# Mutating a nanobody against DNA polymerase V

The target is DNA polymerase V from Prevotellaceae: MQIIQGNFTKRLKLPIAEGLKAGFPSPADGYMHETLDFNHDLIRNPEATFYGKVAGDSMVEAGICSGDIAVIDRSIEPRHGDVVVGYINEEFTIKYLDLSHRDEGYIELRPANPNFQPIRIDENDAFEVWGVVVWTIKNWRRY

The starting nanobody binder, numbered sequentially, is: DVQLQASGGGSVQAGGSLRLSCVASQNKIPEAWAGWYRQVPGSQRERVALIFIRATSYAGSVEGRFTISRDNAKNSIYLQMNNLKPEDSAVYYCRANVDGEYWGQGTQVTVSS

Predicted structure:
Amino acid sequence: MQIIQGNFTKRLKLPIAEGLKAGFPSPADGYMHETLDFNHDLIRNPEATFYGKVAGDSMVEAGICSGDIAVIDRSIEPRHGDVVVGYINEEFTIKYLDLSHRDEGYIELRPANPNFQPIRIDENDAFEVWGVVVWTIKNWRRY
Amino acid sequence: DVQLQASGGGSVQAGGSLRLSCVASQNKIPEAWAGWYRQVPGSQRERVALIFIRATSYAGSVEGRFTISRDNAKNSIYLQMNNLKPEDSAVYYCRANVDGEYWGQGTQVTVSS
């Protein structure tokens, strides 16, 4: 997984349409009079936010596929059930954080793919939750 | 690398309280496993309390009396020890396992009956 520090300083307001539907086609219900600026409106802590290029299939059932871009915030305190970037065995990995076994002295990094096994981590493993995934970006068309 | 500095030990009567502190002197303690261990001379170090984020775990002999906490803004972990007993007397060591194992130098706790 490749990690790149984000640059979120540019302002770019783009129109947003309300009520787009993914089912049967329907007429547009309005007009675009609101704007969204990704850097300003969706990035809470720009100085602590990074991009990660997803590699592998361990999270496909969460909708996170190889080639997607993860937006990772290092200032967020991780919680049980978060999608996190962990640093273990000198590699970054993207998984669910499972804190439910804390009374048993370990935590797990859980995949969203039945072909992958959870990673069990205790106090004797060199491990860090590097950051929390707050967004993913999927490129449907390559130019 | 992480360098850990332990403090807050001392002498106290049974039933008393102490608060141990462990500060990383040059680097932040990241979201990693950290904890407190204790050792009586001639014995192995024993695990007292662990913390990962806000998830905590305690040895049975201290549960309900000791509380581990982390303050990332101060780059510190703490052990609040209440209702101390003579058998709690030991050298207390903090530990973090980030990119490898790091130990504090230890702080002595002595509990008189």
């Amino acid at each position: 997984m490749q990690i790149i520090q984000g640059n979120f300083t540019k302002r770019l307001k783009l129109p947003i349409a309300e009520g787009l539907k993914a089912g049967f086609p329907s007429p547009a219900d309005g007009y675009m009079h609101e704007t969204l600026d990704f850097n300003h409106d969706l990035i809470r802590n720009p100085e602590a936010t990074f991009y990660g290029k997803v590699a592998g299939d361990s999270m496909v059932e969460a909708g996170i596929c190889s080639g997607d871009i993860a937006v990772i915030d290092r200032s967020i305190e991780p919680r049980h059930g978060d999608v996190v970037v962990g640093y273990i065995n000198e590699e970054f990995t993207i998984k669910y954080l499972d804190l439910s076994h804390r009374d048993e002295g370990y935590i797990e990094l859980r995949p969203a793919n039945p072909n992958f096994q959870p990673i069990r981590i205790d106090e004797n493993d060199a491990f860090e939750v590097w950051g929390v995934v707050v967004w993913t970006i999927k490129n449907w068309r390559r130019y | 690398d992480v360098q850990l500095q332990a403090s807050g030990g001392g002498s106290v009567q049974a039933g008393g309280s102490l608060r141990l502190s462990c500060v990383a002197s040059q680097n932040k303690i990241p979201e990693a496993w950290a904890g407190w261990y204790r050792q009586v001379p001639g014995s192995q170090r024993e695990r007292v309390a662990l913390i990962f984020i806000r998830a905590t775990s305690y040895a049975g002999s201290v549960e309900g009396r000791f509380t581990i906490s982390r303050d990332n803004a101060k780059n510190s972990i703490y052990l609040q020890m209440n209702n101390l007993k003579p058998e709690d007397s030991a050298v207390y060591y903090c530990r973090a396992n980030v990119d490898g194992e790091y130990w504090g130098q230890g702080t002595q706790v002595t509990v008189s009956s």

Every structure and outcome here is computed, and no affinity has been measured.

## Round 1: W to F at position 33, I to L at position 53

The predicted effect is neutral, so the starting design remains the current lead. In the binder's CDR1, F33 loses tryptophan's hydrogen bond to the target's D122 backbone and trades packing against G105 for I121. In CDR2, L53 keeps target P78 but exchanges E77 for L99. Gains and losses may cancel.

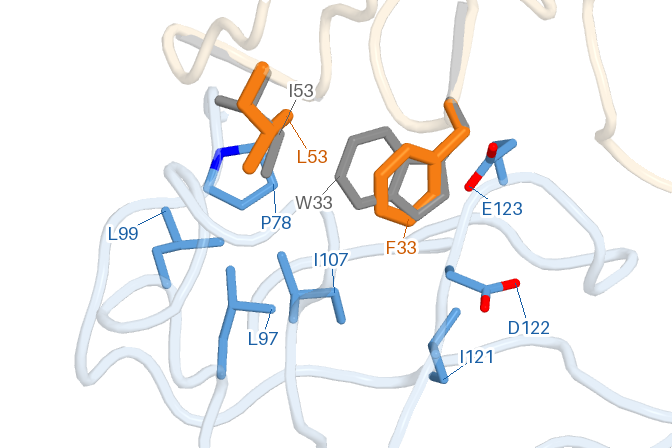
Binder F33 and L53 near target P78, L99, I107 and I121, with old side chains gray, new ones orange and target residues blue. Each close-up shows one of several predicted models, with close polar atoms joined by dashes; some don't hold up in repeat predictions, and the text doesn't count them.

## Round 2: R to K at position 95, N to R at position 97

The predicted effect is strongly negative, and both are discarded. These CDR3 residues had hydrogen-bonded to the target's E123–D125 loop, and the variant has no reliable placement. Lysine keeps arginine's charge but not its hydrogen-bonding geometry, while arginine may be too long to replace asparagine.

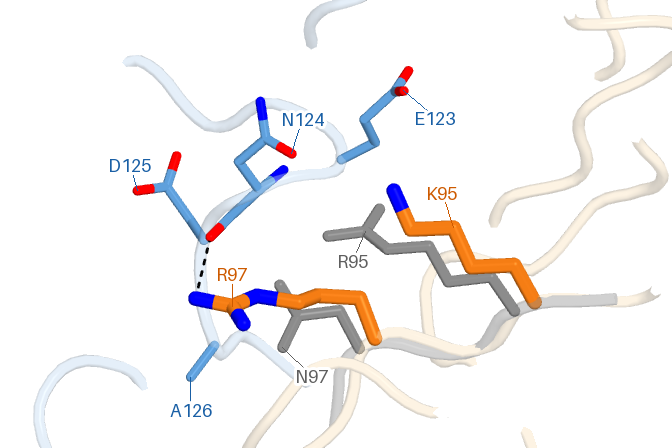
Binder K95 and R97 beside target E123, N124 and D125.

## Round 3: L to Y at position 50, S to N at position 57

This CDR2 pair has a large negative predicted effect and is dropped. Binder L50 had packed against target E123, while S57 only grazed R102 and D103. Tyrosine might crowd E123, but no trustworthy complex emerges to show it.

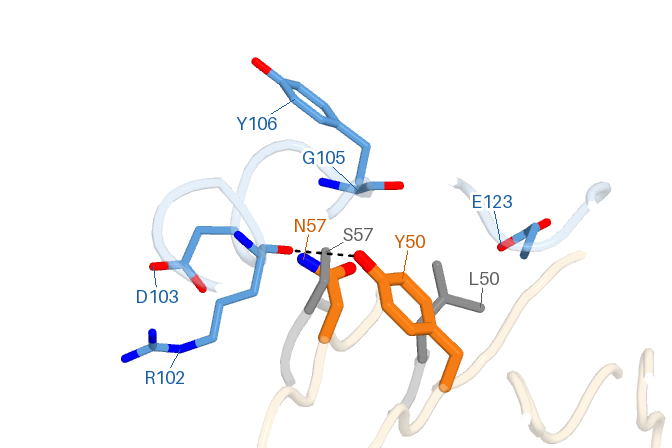
Binder Y50 and N57 with target R102, D103 and E123.

## Round 4: F to I at position 52, V to I at position 98, G to A at position 100

The predicted effect is sharply negative; the current lead stands. Binder F52 had rested on the target's hydrophobic L99, I107, F127 and V129, which isoleucine may cover poorly. In CDR3, V98 had bonded backbone to backbone with target F127, and G100 brushed A126. The variant's placement is uncertain, and so is the cause.

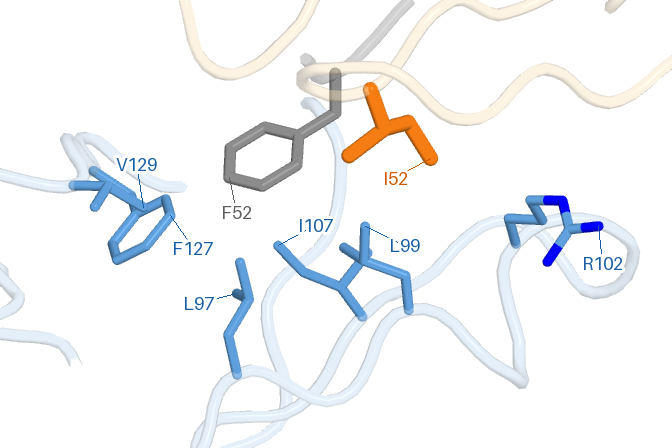
Binder I52 among target L99, I107, F127 and V129.

## Round 5: F to Y at position 52, I to M at position 53, R to E at position 54

These mutations are rejected, with a strongly negative predicted effect and no dependable docking. Tyrosine brings a hydroxyl to the hydrophobic patch, and methionine alters packing at target E77 and P78. Binder R54 had formed a salt bridge with E77, which glutamate would probably repel.

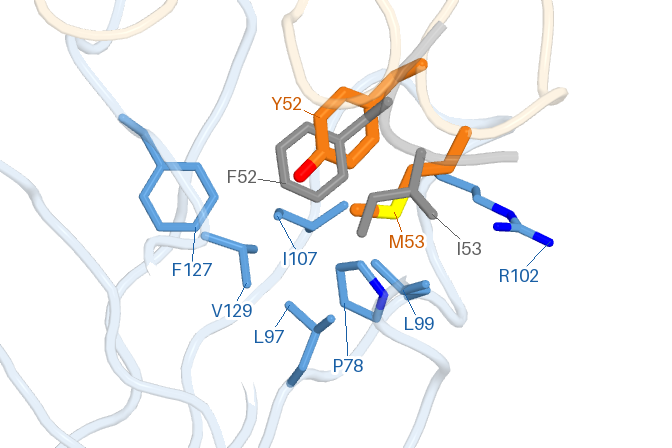
Binder Y52 and M53 near target P78, L99 and F127.

## Round 6: E to T at position 31, D to R at position 99

The predicted effect is positive, and this becomes the current lead. In CDR1, T31 retains packing on target P78 and a backbone hydrogen bond with V129, and now packs against V129 too. In CDR3, D99 had only skimmed target A126; R99 reaches Y87 and forms a salt bridge with E128. Removing negative charge plausibly suits this acidic surface, though either mutation could be responsible.

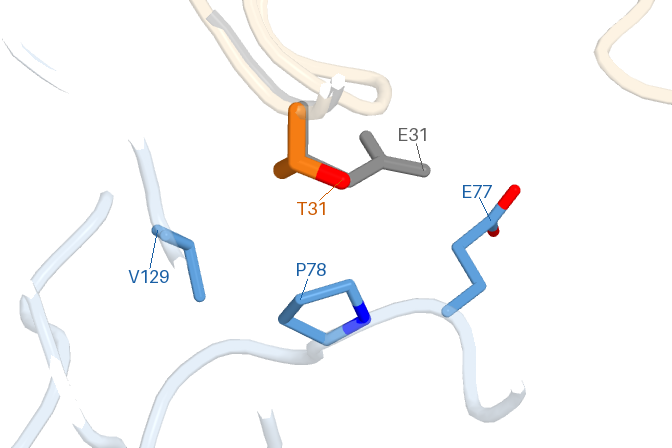
Binder T31 beside target E77, P78 and V129.

## Round 7: W to F at position 33, F to V at position 52

A large negative predicted effect rules out this pair, which finds no convincing position on the target. Since binder F33 was tolerated in round 1, suspicion falls on V52, probably too small to span the hydrophobic patch.

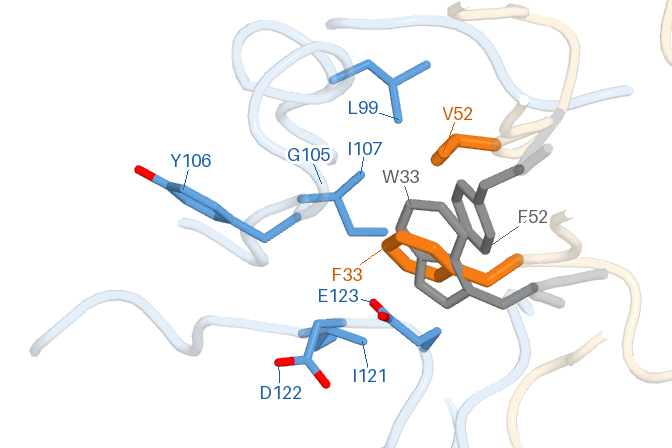
Binder F33 and V52 with target L99, I107 and I121.

## Round 8: L to G at position 50, R to K at position 54, N to T at position 97

The predicted effect is strongly negative, and none is kept. Glycine removes the side chain that lay against target E123, lysine reshapes the partner of E77, and threonine may miss the E123 and N124 backbone that binder N97 reached. Without a credible complex, these explanations remain guesses.

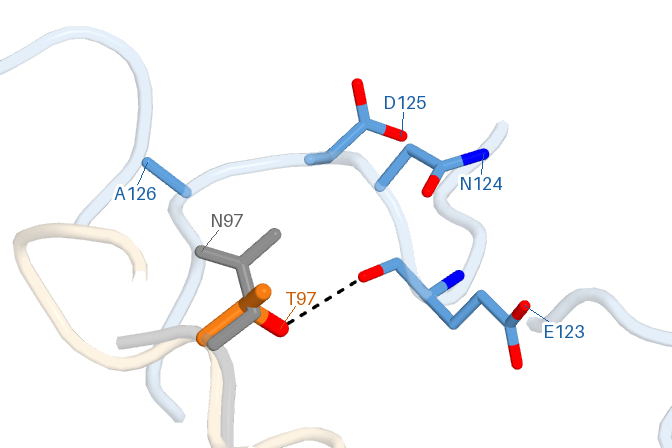
Binder T97 beside target E123, N124 and D125.

## Round 9: L to F at position 50, F to L at position 52

Exchanging these residues has a large negative predicted effect, leaving the current lead unchanged. The variant cannot be placed reliably. Both binder positions stay hydrophobic, so shape seems to matter against target E123 and the L99–I107 surface.

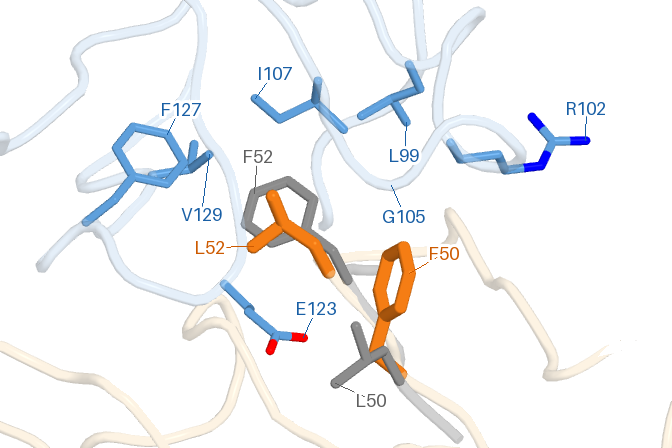
Binder F50 and L52 near target L99, I107, E123 and F127.

## Round 10: P to E at position 30, T to D at position 31, R to Q at position 95

The predicted effect is heavily negative, and the variant, whose docking is uncertain, is set aside. It puts acids in CDR1 near target E128, where binder P30 had packed, and removes the positive charge that sat beside target E123. Electrostatic mismatch is a reasonable suspect.

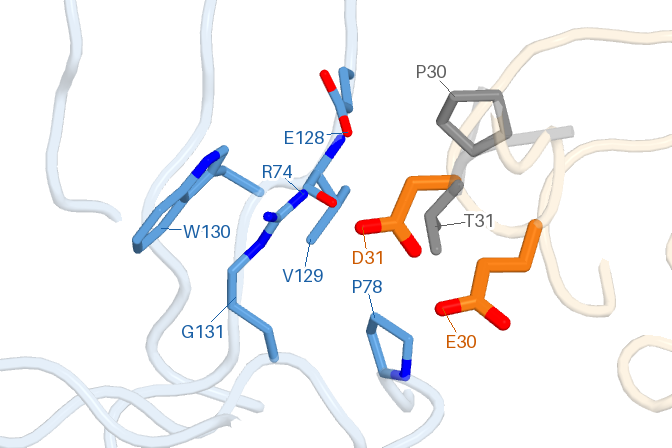
Binder E30 and D31, laid onto the earlier design's pose, near target P78, E128 and V129.

## Round 11: W to F at position 33, V to G at position 98

Here the predicted effect is positive, and both are carried forward. Binder F33 gives up target Y106 and the D122 hydrogen bond but reaches hydrophobic I121. G98 loses valine's packing on target E128 while keeping the backbone bond to F127.

Binder A32 and R99 now pack on E128, and R99 trades its salt bridge for a backbone hydrogen bond. Binder N97 loses its bond to target N124. Smaller side chains may let the loops settle differently.

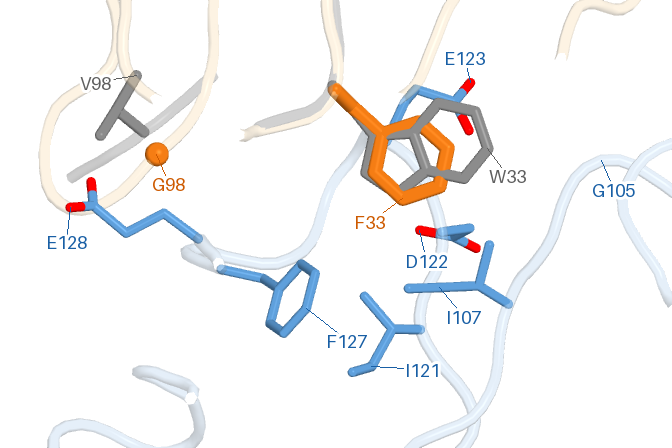
Binder F33 and G98 with target I107, I121, F127 and E128.

## Round 12: I to S at position 53, S to N at position 57, G to F at position 98

The predicted effect is positive, making this the current lead. Where isoleucine merely packed, binder S53 hydrogen-bonds to target E77 and the P78 backbone. N57 turns a glancing contact into hydrogen bonds with the target's R102 and D103 backbone.

These polar gains may outweigh the losses: binder F98 makes only light contact, without the F127 backbone bond, and R99 loses its packing and backbone bond to target E128. No mutation's share is isolated.

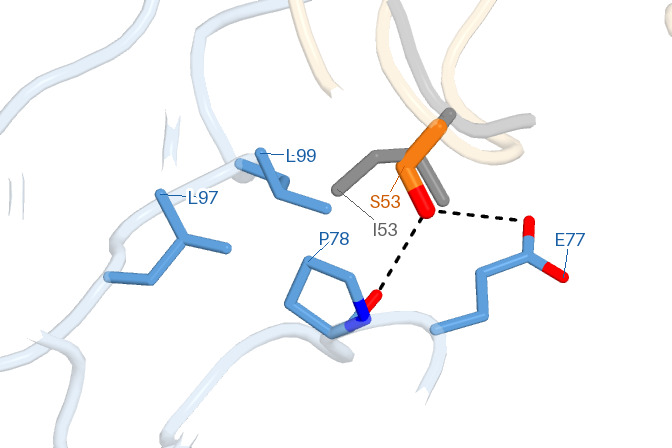
Binder S53 beside target E77 and P78.

## Round 13: A to G at position 32, R to I at position 54

This pair's predicted effect is negative, so it is not retained. Binder G32 loses alanine's packing on target E128, and I54 scarcely reaches E77, against which arginine had packed. Removing a positive charge near target R79 apparently does not compensate.

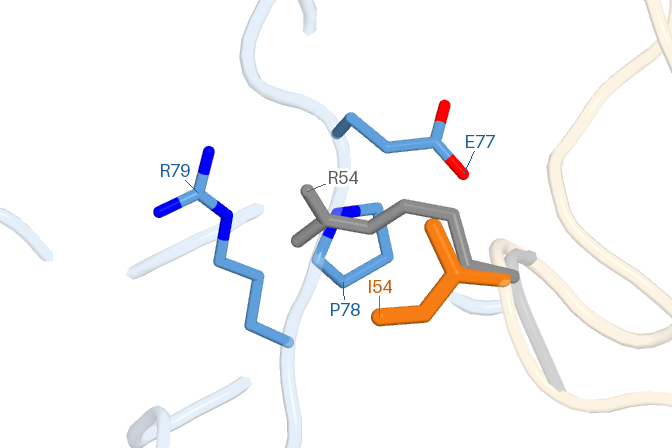
Binder I54 near target E77, P78 and R79.

## Round 14: P to H at position 30, S to H at position 53, A to E at position 55

The predicted effect is strongly negative, and the current lead holds. Binder H30 loses proline's contact with target E128. H53 still bonds to E77 but not to the P78 backbone, and T31 stops packing on P78 and V129. Binder E55 gains a salt bridge with target R102, a reminder that one attractive contact need not improve a design.

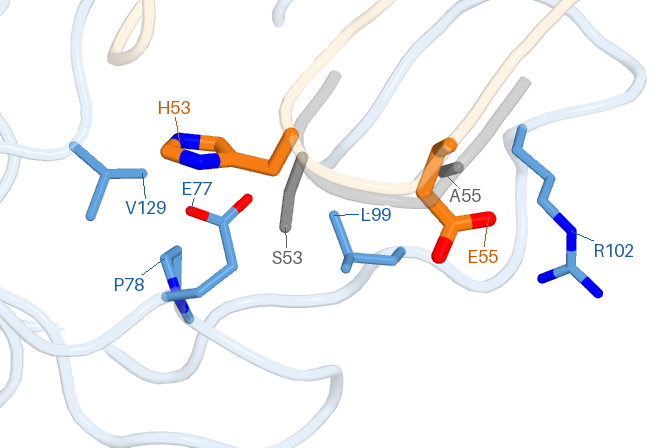
Binder H53 and E55 with target E77, P78, L99 and R102.

## Round 15: P to G at position 30, F to V at position 52

With a negative predicted effect, these are also dropped. Binder G30 makes no lasting contact, and A32 leaves target E128. V52 keeps target I107 and F127 but loses L97, L99 and V129, supporting the inference that this patch needs a broad ring.

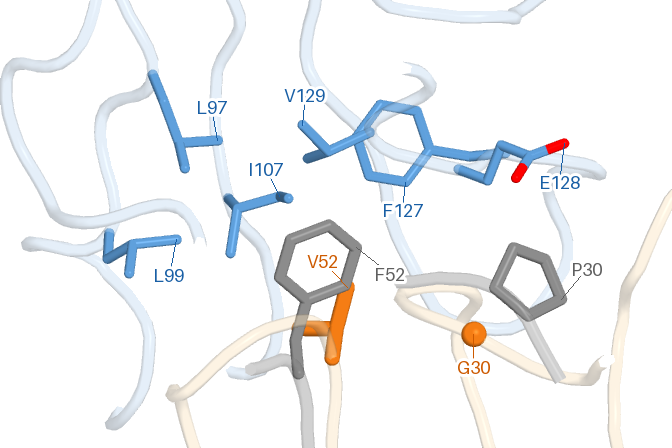
Binder V52 and G30 near target L99, I107, F127 and E128.

## Round 16: P to L at position 30, A to T at position 55

The predicted effect is markedly negative, and neither is kept. Binder L30 and A32 both lose target E128, suggesting that proline's rigidity positions CDR1. Binder T55 retains target R102 but loses L99, perhaps because its branched side chain fits less well than alanine.

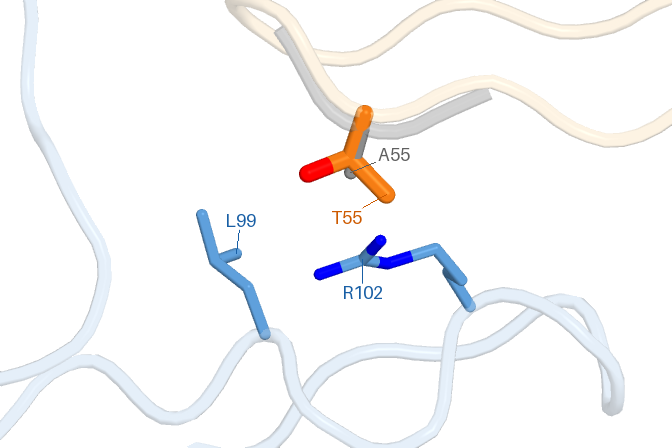
Binder T55 beside target L99 and R102.

## Round 17: F to L at position 33, F to D at position 98

A strongly negative predicted effect excludes this pair, for which no reliable complex emerges. Leucine removes the binder's ring from target Y106, I107 and I121, while aspartate brings negative charge near target E128. Either could be costly.

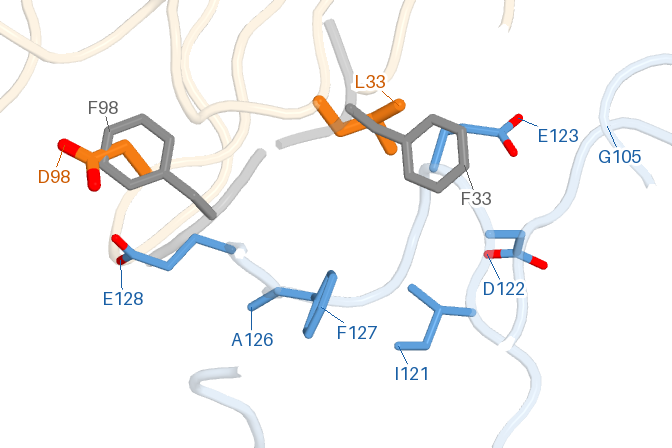
Binder L33 and D98, laid onto the earlier design's pose, near target I121, E123, F127 and E128.

## What the predictions favor

The best design comes from round 12 and carries T31, F33, S53, N57, F98 and R99. It is predicted to be far better than the start, with a confidently modelled interface that again includes the salt bridge from binder R99 to target E128.

Its sequence is: DVQLQASGGGSVQAGGSLRLSCVASQNKIPTAFAGWYRQVPGSQRERVALIFSRATNYAGSVEGRFTISRDNAKNSIYLQMNNLKPEDSAVYYCRANFRGEYWGQGTQVTVSS

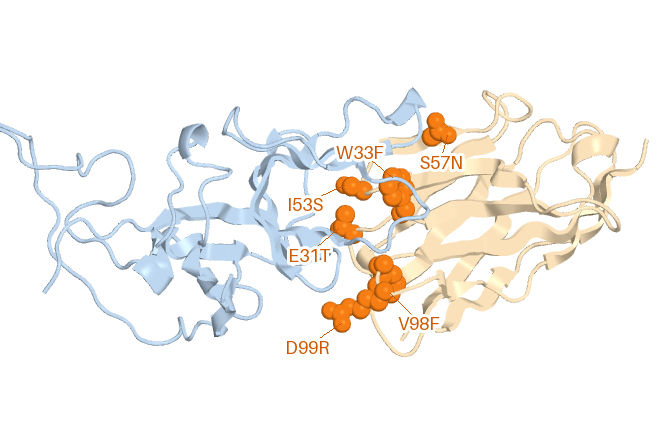
The final complex, with the target pale blue, the binder pale orange and side chains that differ from the start as orange spheres.

Because mutations were always combined, preferences at single positions are inferences. The predictions favor an aromatic center: binder F52 on target L97, L99, I107, F127 and V129, and a ring at binder position 33 on target I107 and nearby residues.

Around it, they favor polar partners for the target's acids and exposed backbone. Binder R47, R95 and N97 hold the E123–D125 loop, supported by L50. Binder S53 and R54 meet target E77, N57 bonds to the backbone of R102 and D103, and R99 pairs with E128. Compact binder residues P30, T31, A32 and A55 complete the packing, while position 98 accommodates valine, glycine or phenylalanine.

The predictions argue against adding acids near target E77 or E128, losing the ring at binder position 33, or replacing binder P30, L50, F52, R95 or N97, even with chemically similar residues.